The binder covered a largely helical surface of a DUF1844 domain-containing protein from the PVC group of bacteria, where small and aliphatic side chains lay beside a pair of glutamates, a tyrosine and a methionine. The binder was a 123-residue nanobody, numbered here sequentially rather than by an antibody scheme.

Target sequence: MPEASFSFFVTTLAMQATIALGDVPEPQTNKSQENLPQAKFIVDTLGMLQEKTKGNLTQEEAALIEGVLYELRMSYVQKTGGKK

Starting nanobody: QVQLQESGGGLVQAGGSLRLSCTTSGLISSIKYLSWFRQAPGEEREFVGAIDRNGGITDYADSVKGRFTISRDNAKNTFYLQMNSLKTEDTAVYYCAALERLSPTKPKYKKYWGQGTQVTVSS

The predicted pose of the binder on its target:
């Protein structure tokens, strides 16, 4: 069992969002399918966590959640028709 | 090492405009996006806006949408914050920042900060 940490938690959520975006196969079914409502929920959850933890993260933790959100939001925008 | 240097800060009247510049150097190819933040005395550092590495996608805080524009000049390794319709609440030290992805396969990132430039908006 990995150590309970902000970085591990964020990475776990990011993986779930990546699966929901259809960018990585679902491990249990080995299929890549989009569930965009679920992806948006997870991305919004990460955004909420970033806001609630503002001022309380190490530089590495802050960079991690910022980078993860950037890449997930870019993928989401691309899959909803390329809107900004 | 990625290095960031802001310029263009100063004193401006409310309703006026100011353009900040951020010159970047170092390992630019691994940078995912460039951003502006600001910090007023006694307040937390606040996101202002960001532009992706290729210049195609921008994002702004709600408090500055429609008034501020981020752009970049890749030939000069410079990106800009154009601030229009300035308000006294825009008074802050403005920082540019860059986010580097350290691994193509792992979500590992490093953020770099400039030293900041003061913007003061008087009424």
């Amino acid at each position: 069992m990995p150590e309970a940490s902000f970085s591990f938690f964020v990475t776990t959520l990011a993986m779930q969002a990546t699966i929901a975006l259809g960018d990585v196969p679902e491990p249990q079914t080995n299929k890549s399918q989009e569930n965009l409502p679920q992806a948006k929920f997870i991305v919004d959850t990460l955004g909420m966590l970033q806001e609630k933890t503002k001022g309380n993260l190490t530089q590495e933790e802050a960079a991690l959640i910022e980078g993860v959100l950037y890449e997930l939001r870019m993928s989401y925008v691309q899959k909803t028709g390329g809107k900004k | 090492q990625v290095q960031l240097q802001e310029s263009g800060g100063g004193l401006v009247q409310a309703g006026g405009s100011l353009r900040l510049s951020c010159t970047t150097s170092g390992l630019i190819s691994s940078i995912k996006y460039l951003s502006w933040f600001r910090q007023a005395p006694g307040e937390e550092r606040e996101f202002v806006g960001a532009i992706d590495r290729n210049g195609g996608i921008t994002d702004y805080a709600d408090s500055v949408k429609g008034r501020f524009t981020i752009s970049r000049d890749n030939a000069k390794n410079t990106f800009y914050l154009q601030m229009n319709s300035l308000k006294t609440e825009d008074t802050a030290v403005y920082y540019c920042a860059a986010l580097e992805r350290l691994s193509p396969t792992k979500p590992k990132y490093k953020k770099y900060w400039g030293q900041g430039t003061q913007v003061t908006v008087s009424s």

All structures and outcomes below are computed predictions, and none was checked by experiment.

In the starting model, CDR3 lay over target Thr11, Ala63, Leu64 and Gly67, with binder Lys111 and Arg101 forming salt bridges to target Glu66 and Glu71, respectively. CDR1 and CDR2 met at target Tyr70, and CDR2 also reached target Met74. Each mutant carried several replacements in the nanobody and was compared with the incumbent, the best design up to that point.

The first mutant was Lys32Arg + Pro107Gly + Tyr109Arg. Lys32 in CDR1 had rested against target Tyr70, and Pro107 in CDR3 against target Thr11 and Leu64. Tyr109, also in CDR3, had covered target Ala63, Leu64, Gly67 and Glu71, hydrogen bonding to Glu71 and the Gly67 backbone. Predicted affinity was far lower, and no reliable binding mode emerged. Arginine may have suited the mostly nonpolar patch poorly, and glycine may have loosened the loop.

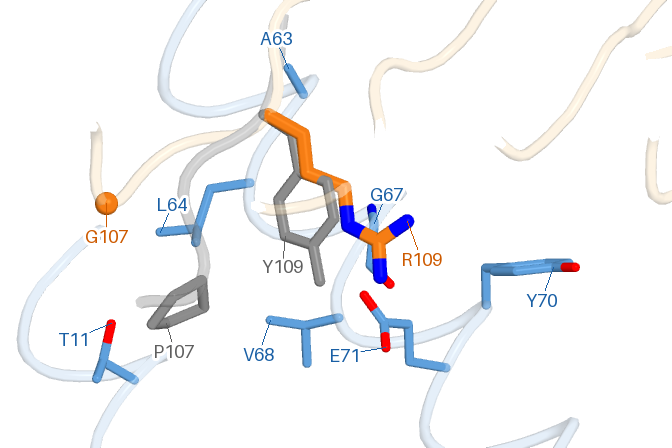
Tyr109Arg and Pro107Gly laid onto the incumbent's pose near target Thr11, Leu64 and Gly67, with old side chains gray, new ones orange and target residues blue. The close-ups each come from a single predicted structure, whose polar contacts are dashed; the text counts only contacts that most of the models share.

Leu99Glu + Tyr109Pro changed that same tyrosine along with a CDR3 leucine that had touched target Ala63 and Glu66. This mutant was a much poorer predicted binder and could not be placed with confidence. A glutamate beside target Glu66 would probably be repelled, while proline offers little of an aromatic ring's reach.

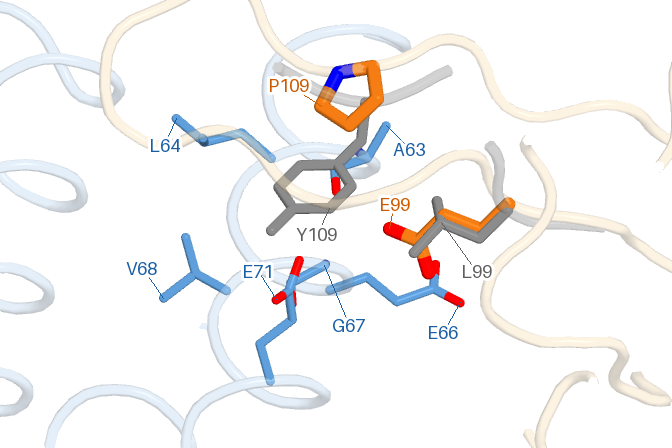
Tyr109Pro and Leu99Glu superimposed on the incumbent's pose, near target Ala63, Glu66 and Gly67.

Ile57Met + Asp59Tyr altered CDR2, where Ile57 had leaned on target Met74 and Asp59 had made no lasting contact. The modelled interaction became much weaker, leaving the orientation uncertain. The contacts did not readily explain this, since methionine keeps position 57 hydrophobic.

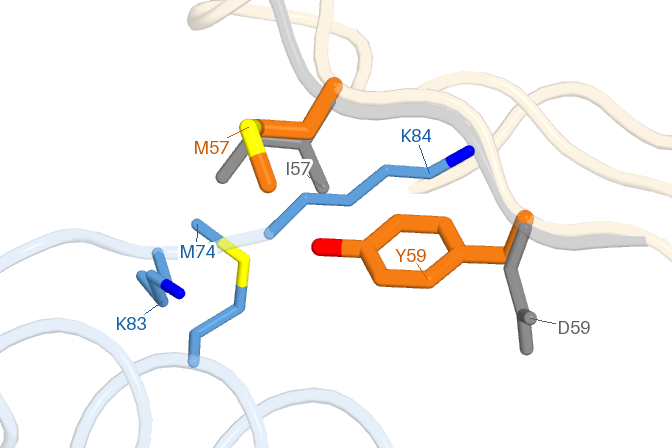
Asp59Tyr and Ile57Met overlaid on the incumbent's pose, with target Met74, Lys83 and Lys84.

Ser29Asp + Tyr109Phe combined a change at a CDR1 serine that had no steady contact with removal of the hydroxyl from the tyrosine lying over target Ala63, Leu64, Gly67 and Glu71. The mutant outperformed the starting design in silico and became the incumbent. Phe109 lost both hydrogen bonds but kept the other contacts and added target Val68, while Asp29 remained out of contact. A purely nonpolar ring may have settled more comfortably over the small glycine and its aliphatic neighbours, although a contribution from Asp29 could not be excluded.

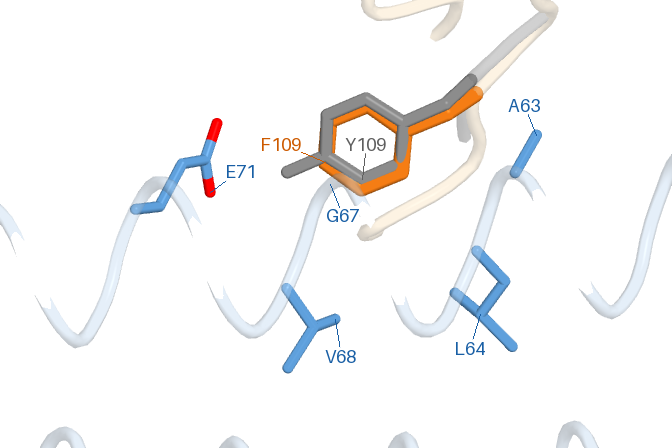
Tyr109Phe beside target Ala63, Leu64, Gly67, Val68 and Glu71.

Tyr33Arg + Phe109Gln replaced that new ring and a CDR1 tyrosine that had hydrogen bonded to target Glu66 while lying against it and target Tyr70. Predicted affinity fell steeply, and the complex had no dependable geometry. Arginine could in principle pair with a glutamate, so the polar glutamine over target Leu64 and Val68 was the more obvious suspect.

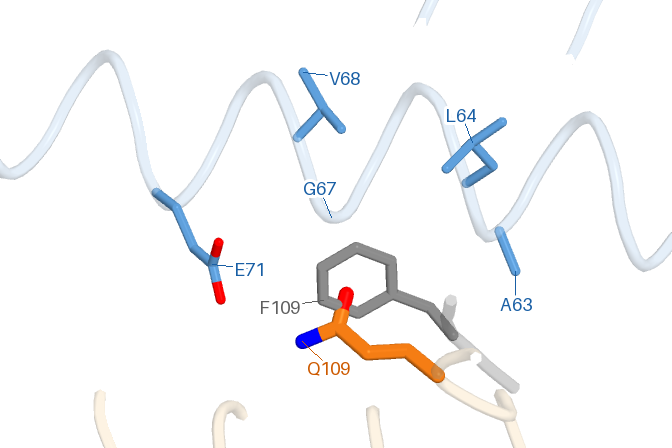
Phe109Gln mapped onto the incumbent's pose, near target Leu64, Gly67 and Val68.

In Tyr33Val + Pro107Ile, the tyrosine was again the one bonded to target Glu66, and the proline now touched only target Leu64. The result was a far poorer predicted binder with no settled position. Valine cannot donate a side-chain hydrogen bond to the glutamate, and losing proline may have changed the shape of CDR3.

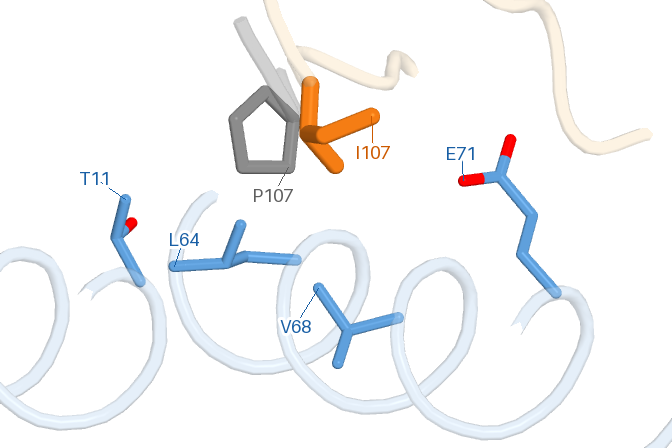
Pro107Ile laid onto the incumbent's pose, near target Thr11, Leu64 and Val68.

Lys32Arg + Tyr33Phe + Phe109Trp kept each side chain within its chemical family. In the incumbent, Lys32 had touched target Tyr70 and formed a salt bridge with target Glu71, Tyr33 had bonded to target Glu66, and Phe109 had covered the patch around target Gly67. The mutant underperformed badly in silico and yielded no trustworthy arrangement. Loss of the hydroxyl at position 33 or crowding by the larger tryptophan could each have contributed.

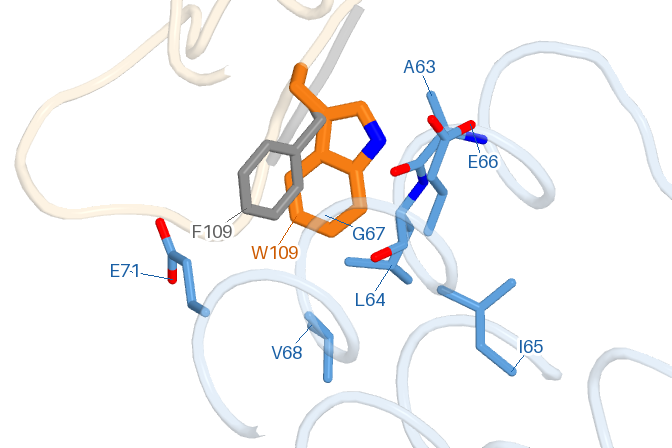
Phe109Trp superimposed on the incumbent's pose, among target Ala63, Leu64, Gly67 and Val68.

Leu99Arg + Phe109Tyr put a positive charge where leucine had touched target Glu66 and restored the original tyrosine over target Gly67. The modelled interaction weakened sharply, and docking was ambiguous. Since Tyr109 had supported a defined complex in the starting design, suspicion fell partly on arginine, which may have been too long for the site despite its complementary charge.

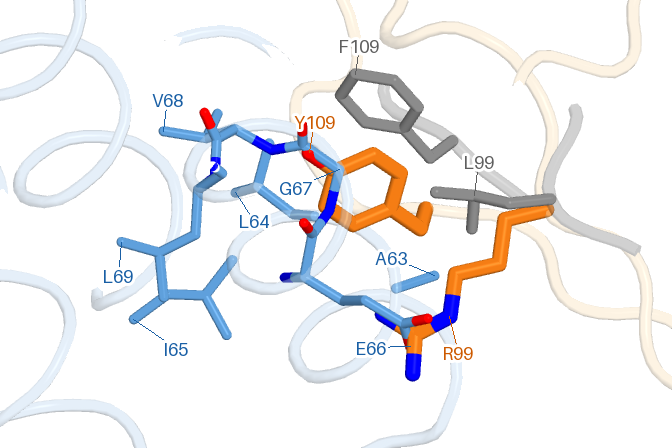
Phe109Tyr and Leu99Arg overlaid on the incumbent's pose, near target Ala63, Glu66 and Gly67.

Lys106Gly + Phe109Tyr made the same reversion over target Gly67, together with a change at a CDR3 lysine that had no persistent contact. Predicted affinity was much lower, without a credible binding mode. Contacts alone did not account for so large a drop, though glycine might have made the loop too flexible.

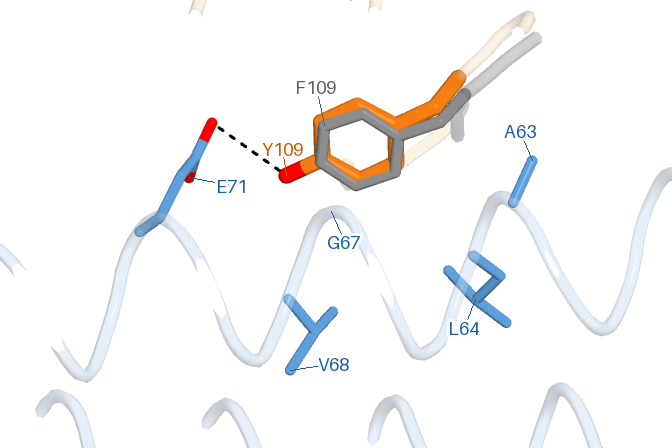
Phe109Tyr with target Ala63, Leu64, Gly67, Val68 and Glu71.

Leu99Arg + Lys110Ser left the phenylalanine alone, replacing the leucine against target Glu66 and a CDR3 lysine that had only grazed target Ala63. It was a markedly poorer predicted binder, and its placement was unresolved. Lys110 had little contact to lose, which again suggested that arginine fitted position 99 poorly, without proving it.

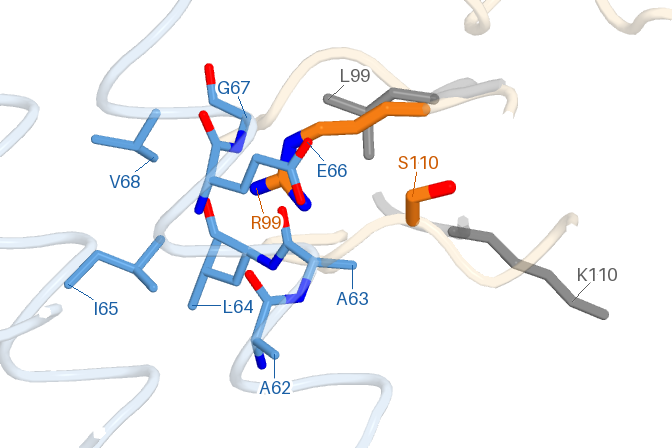
Leu99Arg and Lys110Ser mapped onto the incumbent's pose, near target Ala63 and Glu66.

Tyr33Phe + Phe109Asp removed the hydroxyl that had bonded to target Glu66 and the ring that had spanned target Ala63 to Glu71. In silico, the mutant underperformed by a wide margin and found no convincing orientation. Aspartate would bring a negative charge onto nonpolar surface close to target Glu71, probably compounding the lost hydrogen bond.

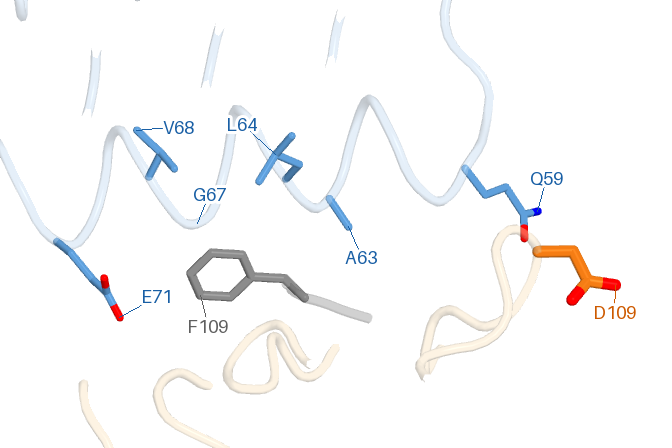
Phe109Asp laid onto the incumbent's pose, near target Leu64, Val68 and Glu71.

Ile57Val + Arg101Gly shortened the isoleucine against target Met74 and removed the CDR3 side chain that had paired with target Glu71. The modelled interaction was far weaker, and no reliable complex formed. Losing the salt bridge, along with the extra backbone freedom of glycine, seemed a likelier cause than trimming one methyl group.

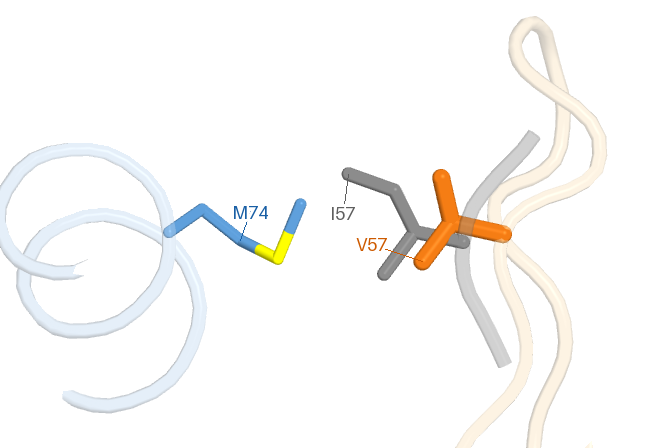
Ile57Val superimposed on the incumbent's pose beside target Met74.

Leu99Ile + Pro107Leu + Phe109Pro rearranged the CDR3 residues that had met target Glu66, Leu64 and the Gly67 patch, respectively. Predicted affinity dropped greatly, and the binder's position was uncertain. All three replacements were nonpolar, so hydrophobicity alone was apparently insufficient; moving the proline and losing the ring probably reshaped the contact surface.

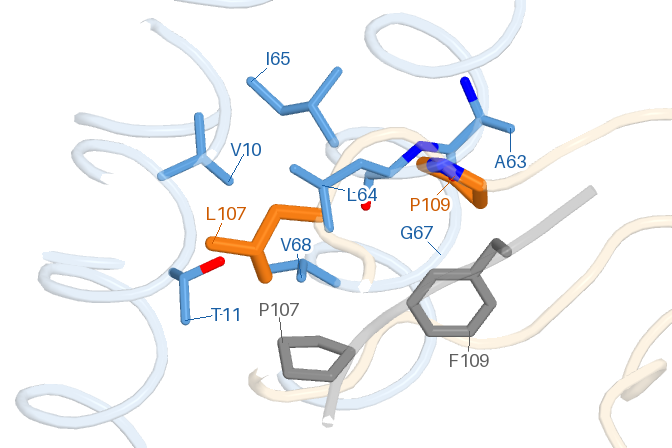
Phe109Pro and Pro107Leu overlaid on the incumbent's pose, near target Thr11, Leu64 and Gly67.

Phe109Val + Lys110Ser changed the ring over target Gly67 and its neighbour, which had just brushed target Ala63. This was a much poorer predicted binder, with no well-defined docking. Valine may have been too short to span the patch, although Lys110Ser had also appeared in an earlier mutant with a large loss and could have shared responsibility.

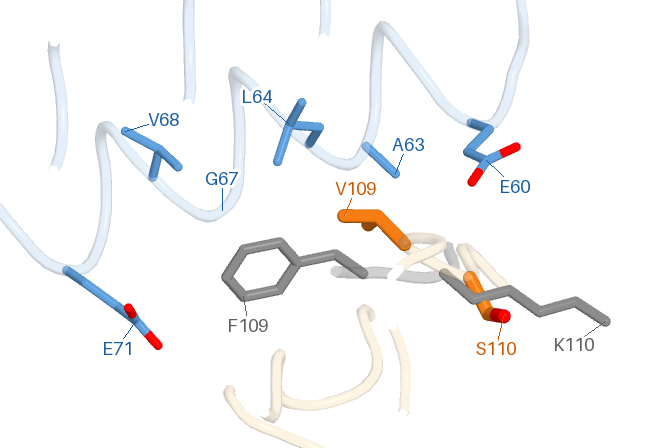
Phe109Val and Lys110Ser mapped onto the incumbent's pose, near target Ala63, Leu64 and Val68.

Tyr33Lys + Asn54Lys + Lys106Pro replaced the tyrosine that had engaged target Glu66 and Tyr70, plus a CDR2 asparagine and a CDR3 lysine that had no steady contacts. Predicted affinity was higher, and all three replacements passed into the new incumbent. Lys33 formed a salt bridge with target Glu66 and still lay against target Tyr70, while Lys54 and Pro106 made no lasting contact. Elsewhere, binder Asp52 gained a hydrogen bond to target Tyr70, and binder Arg101 now also lay against target Glu71. Lysine plausibly served both neighbours, offering its charge to the glutamate and its aliphatic stem to the ring. Proline may also have stiffened CDR3, and the effects could not be separated.

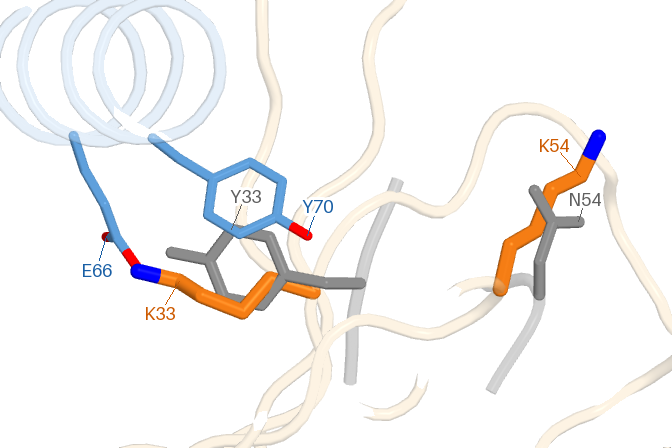
Tyr33Lys and Asn54Lys, shown with target Glu66 and Tyr70.

Lys33Met + Asp52Ile + Phe109Thr changed the lysine paired with target Glu66, the CDR2 aspartate bonded to target Tyr70, and the ring over target Gly67. The modelled interaction became very much weaker, with no dependable placement. Methionine and isoleucine cannot make those polar bonds and threonine covers little surface, so several anchors were probably lost together.

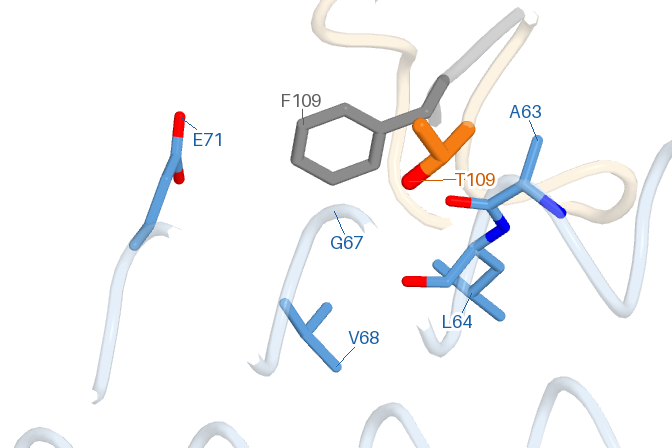
Phe109Thr laid onto the incumbent's pose, near target Leu64, Gly67 and Val68.

Leu99Phe + Phe109Ile put a ring where leucine had touched target Glu66, and a branched chain where phenylalanine had covered target Ala63, Leu64, Gly67, Val68 and Glu71. The mutant heavily underperformed the incumbent in silico, and its orientation remained in doubt. The sites seemed to need different shapes, with phenylalanine perhaps too bulky at 99 and isoleucine not flat enough at 109.

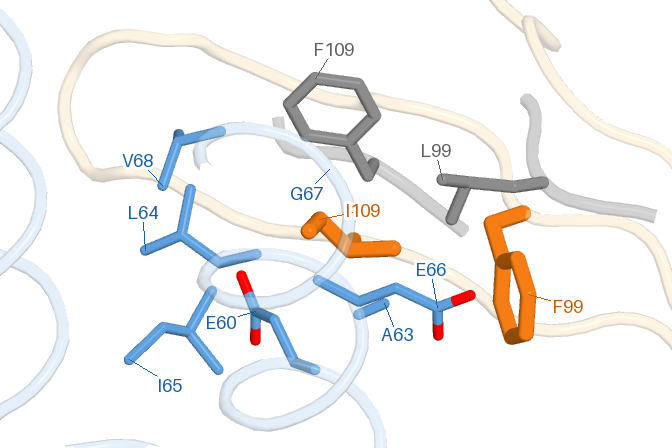
Phe109Ile and Leu99Phe superimposed on the incumbent's pose, near target Ala63, Glu66 and Gly67.

Pro106Thr + Phe109His replaced the recently introduced proline, which had no steady contact, and the ring on the target Gly67 patch. Predicted affinity was far lower, and the binder could not be positioned reliably. Histidine is flat but smaller and more polar than phenylalanine, which may have suited the patch poorly, and threonine may have relaxed the loop.

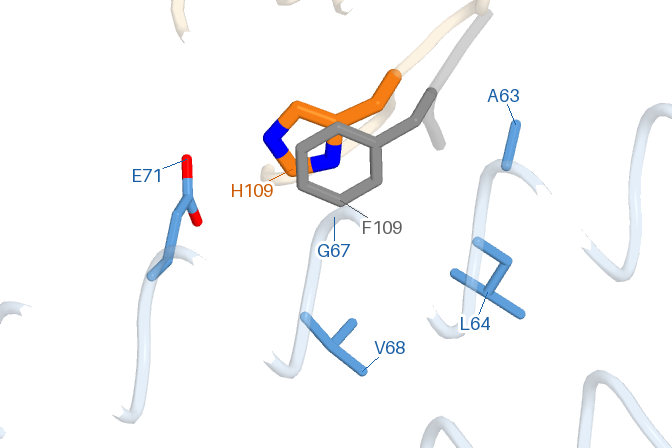
Phe109His overlaid on the incumbent's pose, near target Leu64, Gly67 and Val68.

Arg53Val + Arg101Lys replaced a CDR2 arginine without a persistent contact and the CDR3 arginine that had lain against target Glu71 in a salt bridge. The mutant was a better predicted binder and took over as incumbent. Lys101 preserved both interactions with the glutamate, and Val53 made a glancing contact with target Tyr70. Either positive side chain could therefore supply the bridge in the models, but such small contact changes did not show which replacement produced the gain.

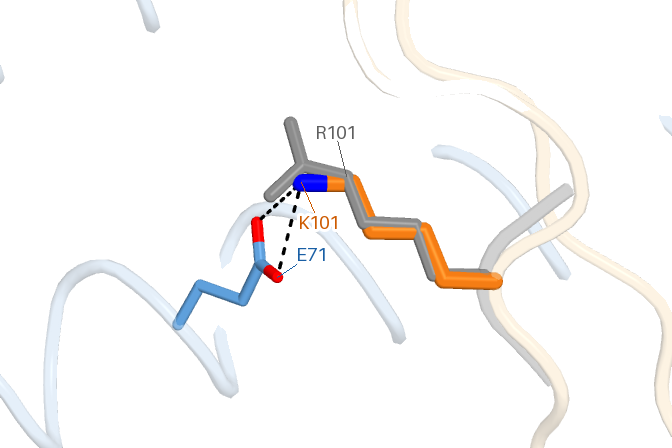
Arg101Lys beside target Glu71.

That mutant was the best design overall, carrying Ser29Asp + Tyr33Lys + Arg53Val + Asn54Lys + Arg101Lys + Lys106Pro + Tyr109Phe. Its predicted affinity was far higher than that of the starting nanobody, although confidence in the modelled interface was only moderate.

Final nanobody: QVQLQESGGGLVQAGGSLRLSCTTSGLIDSIKKLSWFRQAPGEEREFVGAIDVKGGITDYADSVKGRFTISRDNAKNTFYLQMNSLKTEDTAVYYCAALEKLSPTPPKFKKYWGQGTQVTVSS

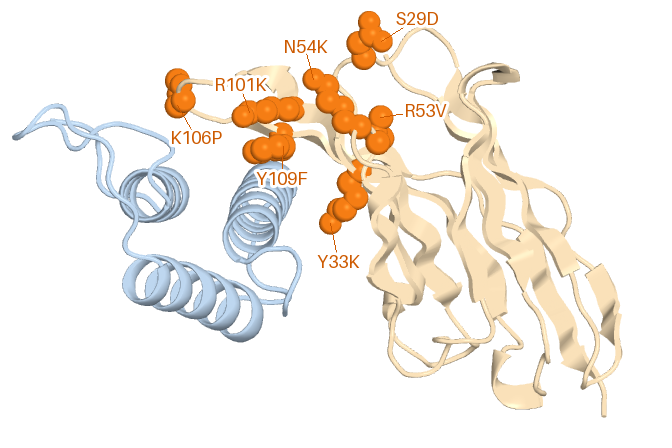
The whole final complex, with the target pale blue, the binder pale orange and side chains that differ from the start as orange spheres.

Because no replacement was tried alone, the preferences of individual positions remained inferences. The predictions favored a flat, nonpolar ring at binder position 109, covering target Ala63, Leu64, Gly67, Val68 and Glu71, with binder Pro107 alongside on target Thr11, Leu64 and Val68. Phenylalanine served best, and tyrosine was workable in the starting design. They also favored positive partners for the target's glutamates: binder Lys33 and Lys111 for Glu66, and lysine or arginine at binder position 101 for Glu71. Binder Leu99 lay against target Glu66 too. Target Tyr70 was held by binder Lys33, the side chain and backbone of binder Lys32, and a hydrogen bond from binder Asp52, which also touched target Met74.

The predictions argued against charged, small, aliphatic or oversized side chains at binder position 109, against polar rings or amides substituted for its phenylalanine, and against exchanging Leu99 or Pro107. Glycine replacements in CDR3 and side chains at position 33 unable to bond to target Glu66 likewise appeared only in much poorer predicted binders. What the models favored was a firmly shaped CDR3 presenting phenylalanine to the helix, flanked by positive charges that met both glutamates.